The target was a cytidyltransferase-like domain-containing protein from Candidatus Uhrbacteria. Its site comprised an exposed β-strand, the loops at either end, and neighboring helices, against which a 64-residue minibinder was varied. All structures and binding effects described here were calculated, and none has been tested by experiment.

Target sequence: MTRRVLIFGTFDGFDAGHQFVIAEAAKKGSDLVVAVARDTHVQTLKKKNPKNTQEVRAKRVSEDPHVSQVVLSDETLGTYQILDEINPDVIALGFDQDALKTDITQWMHMHNRSIPIETLSYFPE

Starting binder sequence: MRVLYQARIFEIDGHRFRVVLRNDGDRFRLVRIFLEDPGRRYYLSYPFEPVDEREIEQAVAAAR

Structure prediction before any mutation:
Amino acid sequence: MTRRVLIFGTFDGFDAGHQFVIAEAAKKGSDLVVAVARDTHVQTLKKKNPKNTQEVRAKRVSEDPHVSQVVLSDETLGTYQILDEINPDVIALGFDQDALKTDITQWMHMHNRSIPIETLSYFPE
Amino acid sequence: MRVLYQARIFEIDGHRFRVVLRNDGDRFRLVRIFLEDPGRRYYLSYPFEPVDEREIEQAVAAAR
Repeated sequence: MTRRVLIFGTFDGFDAGHQFVIAEAAKKGSDLVVAVARDTHVQTLKKKNPKNTQEVRAKRVSEDPHVSQVVLSDETLGTYQILDEINPDVIALGFDQDALKTDITQWMHMHNRSIPIETLSYFPE
Repeated sequence: MRVLYQARIFEIDGHRFRVVLRNDGDRFRLVRIFLEDPGRRYYLSYPFEPVDEREIEQAVAAAR
């Protein structure tokens, strides 16, 4: 059976760490959807401009052999319309995404949604 | 439309091809073909611009 996995990230510079995260997420389902953070939100969340535009970052992600779809994150932070549009079977989040995990969990509770969240393994650096 | 890229897998004569399509607003357009056999991954050129799924298969078969 095809299981849809949704992950979130900036994916700027697309290095070995990004490849590891994507490979680990792909173990959770064969239909891997990657949500690439919008340029304006990277500024808001990380307090700096990304090196590459969201279009360049999305293109780089699309070339990874594990990736089934690349999407842009929601236009407005915290709305999570992406969850209704993508309808994933599981959300996979990195260890460093605790704030996002909390926010998604709270949103799902408020909207009577229940999508499993699983934590991705650490990248051994 | 939220989806920017989709990948599709074609298996032809025992070889695995990964086809990347880009959303150009009106339709998904073929932008990349990979040959992804075990231990090997190559970018392939293709002889024509497909306009539907049947032509995508033809482009993949001809890309070698």

The binder's first strand paired with the target, Leu4 and Tyr5 making backbone hydrogen bonds to target Val70, and Ala7 to target Ser68. Binder Arg2 reached target Asp74 and Glu85, while binder Arg18, Arg32, Phe34 and Arg41 met the target stretch from Lys59 to Val67. Each step introduced mutations into the template, the best design so far, and was judged against it.

The first step, R2M+A7L+R32Y+F34E, was predicted to impair binding severely. No reliable complex emerged, so only the former contacts could guide interpretation. Binder Arg2 had formed salt bridges with target Asp74 and Glu85, which methionine cannot do. Replacing binder Arg32 and Phe34 also removed a positive partner of target Glu63 and introduced an acid that might repel it.

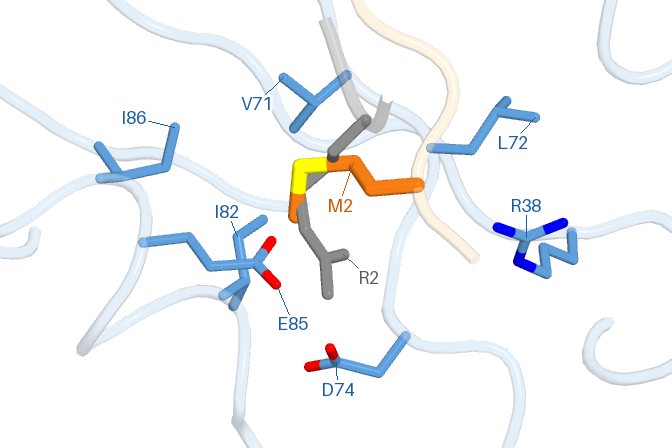
R2M near target Val71, Asp74 and Glu85, with the old side chain gray, the new one orange and target residues blue. Here and below, any dashes link polar atoms that lie close in one sampled model; the text counts only contacts that most of the models share.

With R2E+Q6N+R32E+Y43D, predicted affinity fell sharply and the binder's placement became uncertain. Both arginines had paired with target acids, and binder Tyr43 had grazed target Glu63. Carboxylates at these positions probably brought repulsion, although their effects could not be separated from the shortening of binder Gln6.

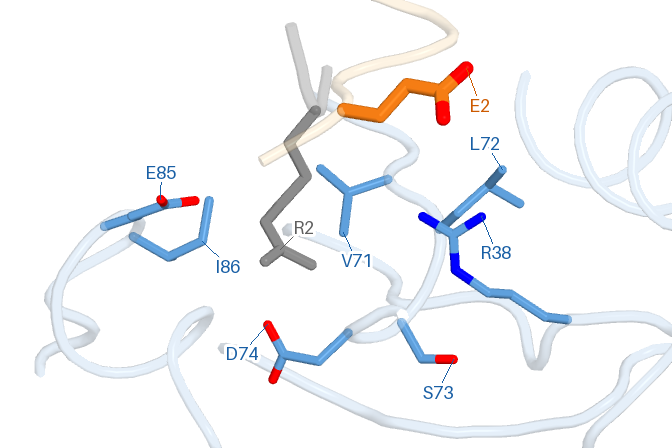
R2E beside target Leu72, Asp74 and Glu85.

V3E+L4D was strongly disfavored by the calculation. Binder Val3 had rested on target Val71, and binder Leu4 on target Leu72. Charged groups are costly to remove from water and aspartate is a poor strand former, which may explain why no convincing binding mode remained.

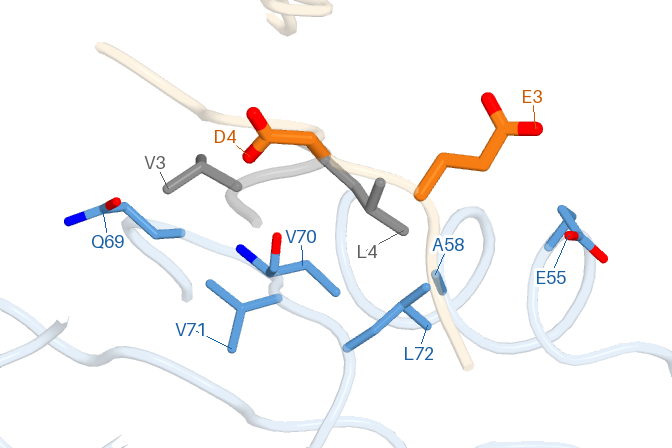
V3E+L4D superposed on the template's pose, near target Val70, Val71 and Leu72.

For R2H+Y5R+F34K+R41H, the calculation indicated much weaker binding, with no well-defined complex. The ring of binder Tyr5 had lain against target Ala58, Lys59, Ser62 and Val70, where arginine would put a positive charge beside the lysine. Binder Phe34 lost its ring too, and the shorter histidines may not have reproduced the arginines' hydrogen bonds to the target backbone.

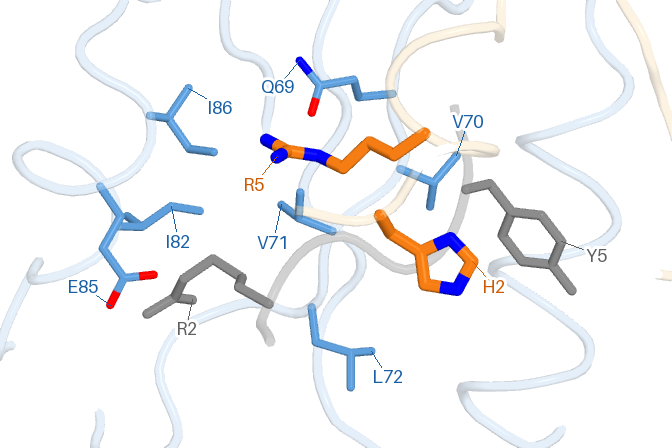
R2H and Y5R superposed on the template's pose, near target Val70, Val71 and Glu85.

R2Q+R32M+R41Q was predicted to improve binding and became the template. Binder Arg32 had bridged to target Glu63 but sat close to the like charge of target Lys59; methionine packed against both, plausibly relieving repulsion. Binder Gln41 preserved the hydrogen bond to the backbone of target Glu63 and the contact with target Pro65.

Binder Gln2 gave up the salt bridges and only brushed target Val71 and Leu72, while binder Met1 gained contacts with target Val71 and Glu85. The Arg2 salt bridges were thus dispensable in this combination, though no single mutation could be credited with the gain.

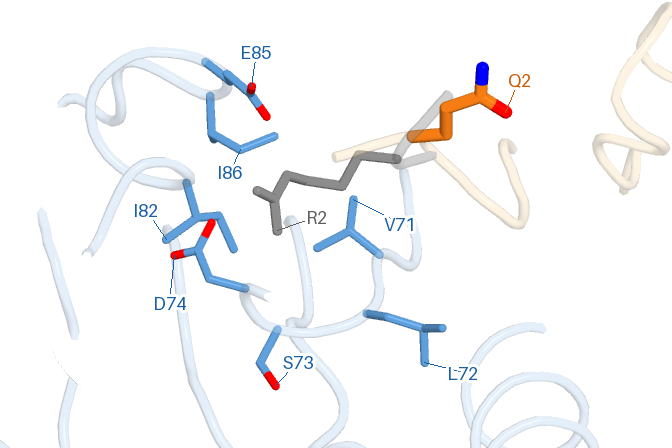
R2Q beside target Val71, Leu72, Asp74 and Glu85.

Predicted affinity dropped steeply with Q6L+A7S+F34K, and the binder could not be placed reliably. Binder Gln6 had made only glancing contact, but Ala7 had packed against target Ser68 and Phe34 against target Glu63. Although lysine might have paired with that glutamate, losing the ring or making position 7 more polar may have cost more.

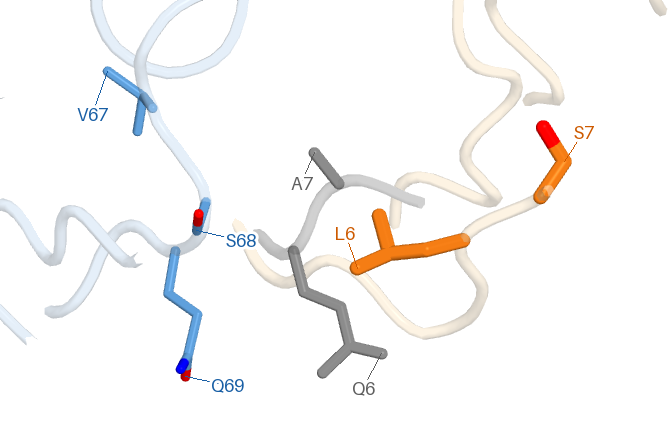
Q6L and A7S superposed on the template's pose, beside target Val67, Ser68 and Gln69.

Q2E+V3P+Q6N was also heavily disfavored by the calculation, leaving the mode of binding unresolved. Binder Val3 had touched target Gln69 and Val71. Proline there could have distorted the backbone leading into the paired strand, while glutamate at position 2 added negative charge near the target's acids.

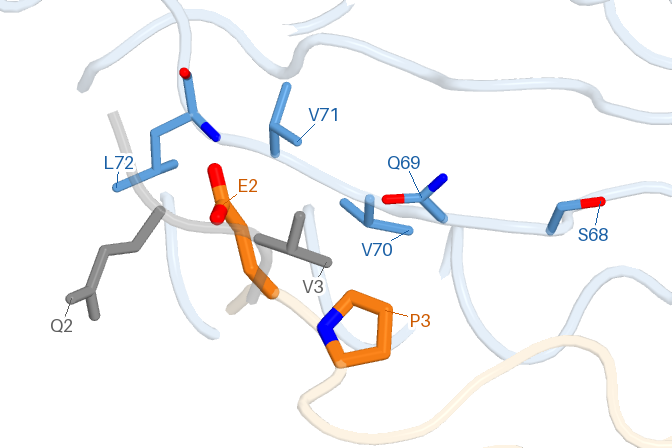
Q2E and V3P superposed on the template's pose, along target Gln69, Val71 and Leu72.

A large loss of binding was predicted for Q2M+L4H+A7V, which gave no dependable arrangement of the two chains. Binder Gln2 had little contact to lose. More plausibly, polar histidine replaced Leu4 poorly against target Leu72, or branched valine crowded the place where binder Ala7 had met target Ser68.

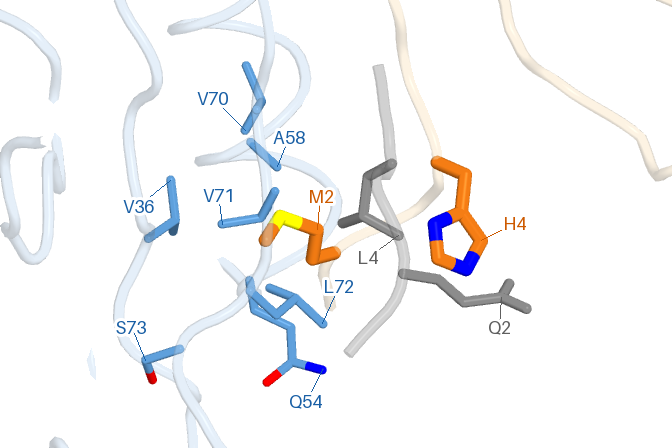
Q2M and L4H superposed on the template's pose, near target Val70, Val71 and Leu72.

Q2R+Y5F+Q6I+F17Y was favored by the calculation and was carried forward. The restored binder Arg2 regained its salt bridges to target Asp74 and Glu85, packed against target Val71 and Ile82, and hydrogen-bonded to the backbone of target Leu72. Binder Met1 lost its contacts in exchange.

Binder Phe5 retained the contacts of tyrosine, suggesting that the hydroxyl was unnecessary. Binder Ile6, a β-branched residue well suited to strands, packed on target Gln69, which glutamine had only skimmed. Position 17 had no persistent target contact before or after. The individual contributions remained unknown.

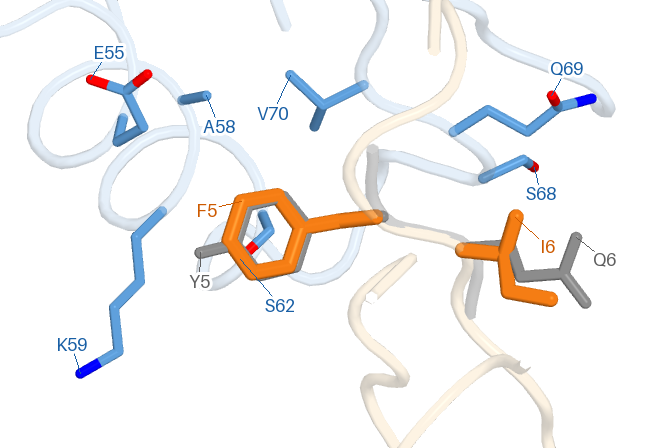
Y5F and Q6I among target Ala58, Lys59, Ser62, Gln69 and Val70.

R2Y+V3A+I6V+E36K was predicted to impair binding greatly, and no trustworthy complex was obtained. Tyrosine could not supply the charge of binder Arg2, and the smaller residues at positions 3 and 6 offered less surface to target Val71 and Gln69. Binder Glu36 had scarcely reached target Pro65, so the contacts said little about its charge reversal.

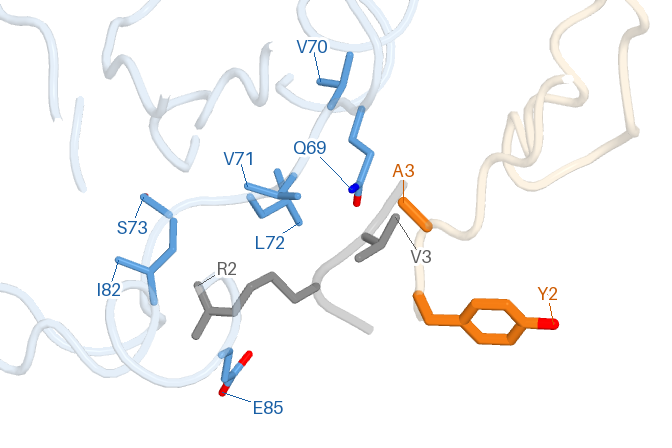
R2Y and V3A superposed on the template's pose, near target Val71, Leu72 and Glu85.

After M1L+I6N, predicted affinity fell far below that of the template, and the binder's position was in doubt. Binder Met1 had no lasting target contact in this template, making position 6 the likelier cause. Asparagine is more polar than isoleucine and less inclined to form a strand, so it may have undermined packing on target Gln69.

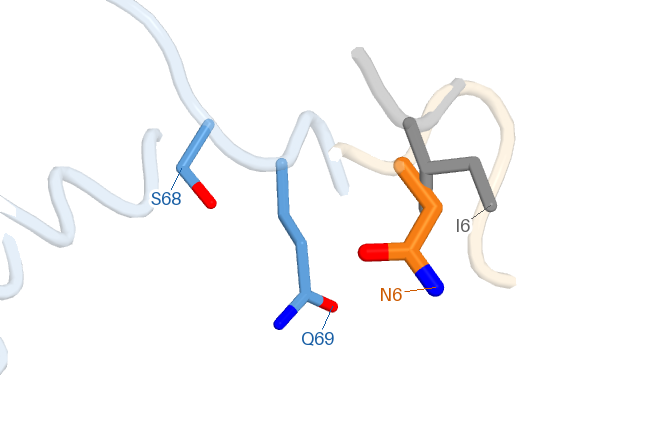
I6N beside target Ser68 and Gln69.

The calculation strongly disfavored A7L+R18I and found no secure placement for it. Binder Arg18 had hydrogen-bonded to the backbone of target Ser62, Asp64 and Val67 while lying against target Pro65. An isoleucine side chain cannot donate such bonds. Leucine may also have been too large for the position of binder Ala7 beside target Ser68.

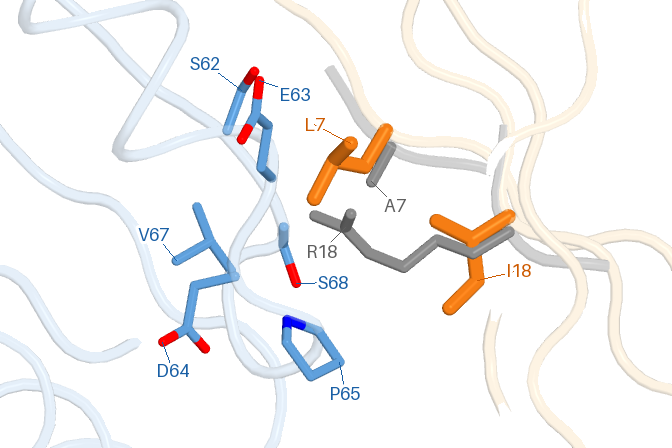
A7L+R18I superposed on the template's pose, near target Ser62, Asp64, Pro65, Val67 and Ser68.

R2K+L4F+F34L was predicted to weaken binding greatly, with no clear binding mode. Lysine kept the charge of binder Arg2 but lacked its broad hydrogen-bonding group. The other mutations kept hydrophobic character while changing the shapes presented to target Leu72 and Glu63. Conserving chemical class was apparently insufficient at one or more of these positions.

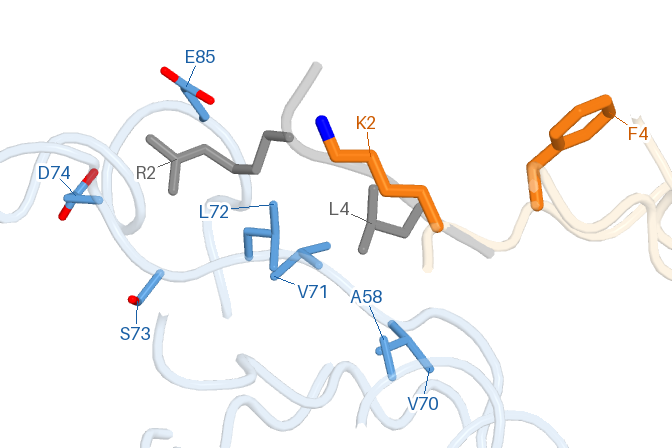
R2K and L4F superposed on the template's pose, near target Leu72, Asp74 and Glu85.

With L4Q+F5T+M32Y+F34M came a steep fall in predicted affinity and an ill-defined complex. Glutamine was more polar than binder Leu4, and threonine was probably too small to cover the surface from target Ala58 to Val70 that Phe5 had occupied. Binder Met32 and Phe34, both packed against target Glu63, changed shape at the same time.

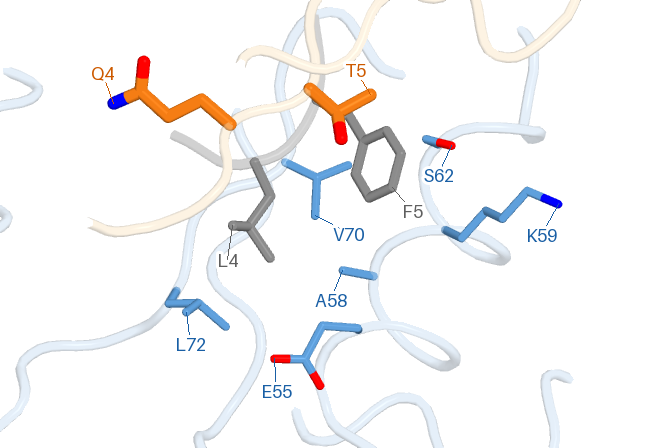
L4Q and F5T superposed on the template's pose, near target Ala58, Lys59, Val70 and Leu72.

V31E+A61R raised predicted affinity and supplied the new template. Binder Val31 had made no sustained contact with the target, whereas Glu31 packed against target Lys59 and formed a salt bridge with it. Position 61, in the binder's helix, had no steady contact in either form. The new charge pair was the likelier explanation, although it was not examined alone.

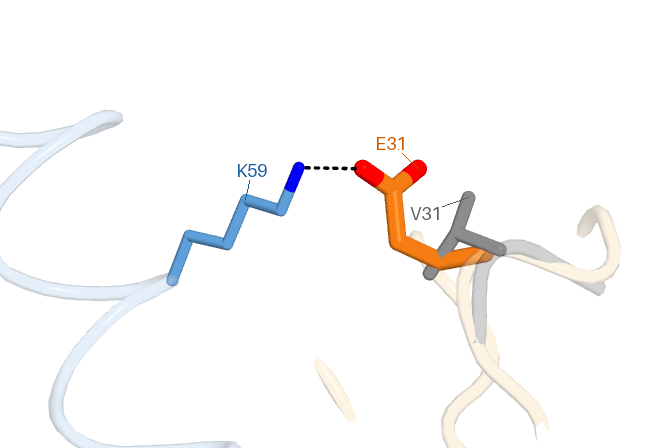
V31E beside target Lys59.

R2I+F5D was predicted to impair binding drastically, and the chains had no credible fit. Isoleucine could not maintain the salt bridges of binder Arg2 to target Asp74 and Glu85. Aspartate replaced the ring of binder Phe5 with a small charged group, probably ill suited to target Ala58 and Val70 despite the nearby target Lys59.

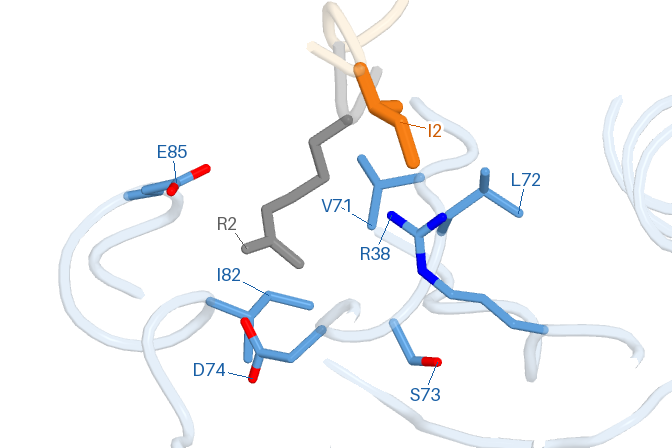
R2I superposed on the template's pose, near target Val71, Asp74, Ile82 and Glu85.

The best design overall was the template produced by V31E+A61R, which differed from the start by Y5F+Q6I+F17Y+V31E+R32M+R41Q+A61R. It was predicted to bind far better than the starting design, with a confidently modeled interface.

Final binder sequence: MRVLFIARIFEIDGHRYRVVLRNDGDRFRLEMIFLEDPGRQYYLSYPFEPVDEREIEQAVRAAR

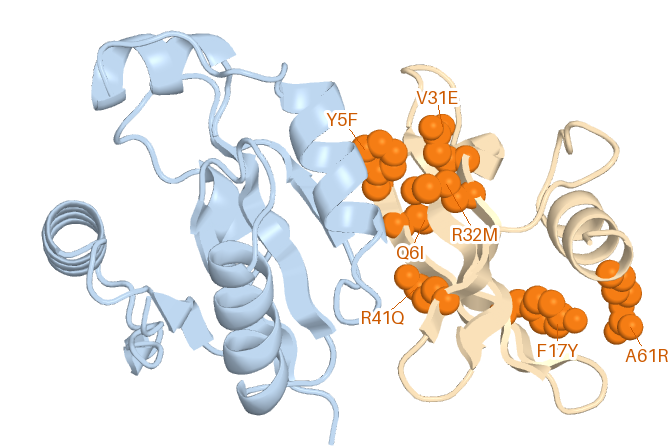
The final complex, with the target pale blue, the binder pale orange and side chains that differ from the start shown as orange spheres.

The predictions favored a binder that paired its first strand with target Ser68 through Leu72 and supported that pairing with closely fitted nonpolar side chains. These were Val3 against target Val71, Leu4 against target Leu72, an aromatic ring at position 5 against target Ala58, Lys59, Ser62 and Val70, Ile6 against target Gln69, and a small Ala7 beside target Ser68.

Around this core, the calculations favored binder Arg2 facing target Asp74 and Glu85, although glutamine was accommodated in one combination, and retained binder Arg18 to bond with the target backbone around Asp64. Near target Lys59, the preferred arrangement was an acid at binder position 31 and neutral methionine at 32. Binder Phe34 covered target Glu63, and either glutamine or arginine at 41 reached that residue's backbone.

The changes to avoid, according to the predictions, were charged or strand-disrupting residues at binder positions 3 to 6, added bulk at 7, acids facing the target's acids, and loss of Arg18 or Phe34. Because every step combined mutations, these preferences remained inferences about the individual positions.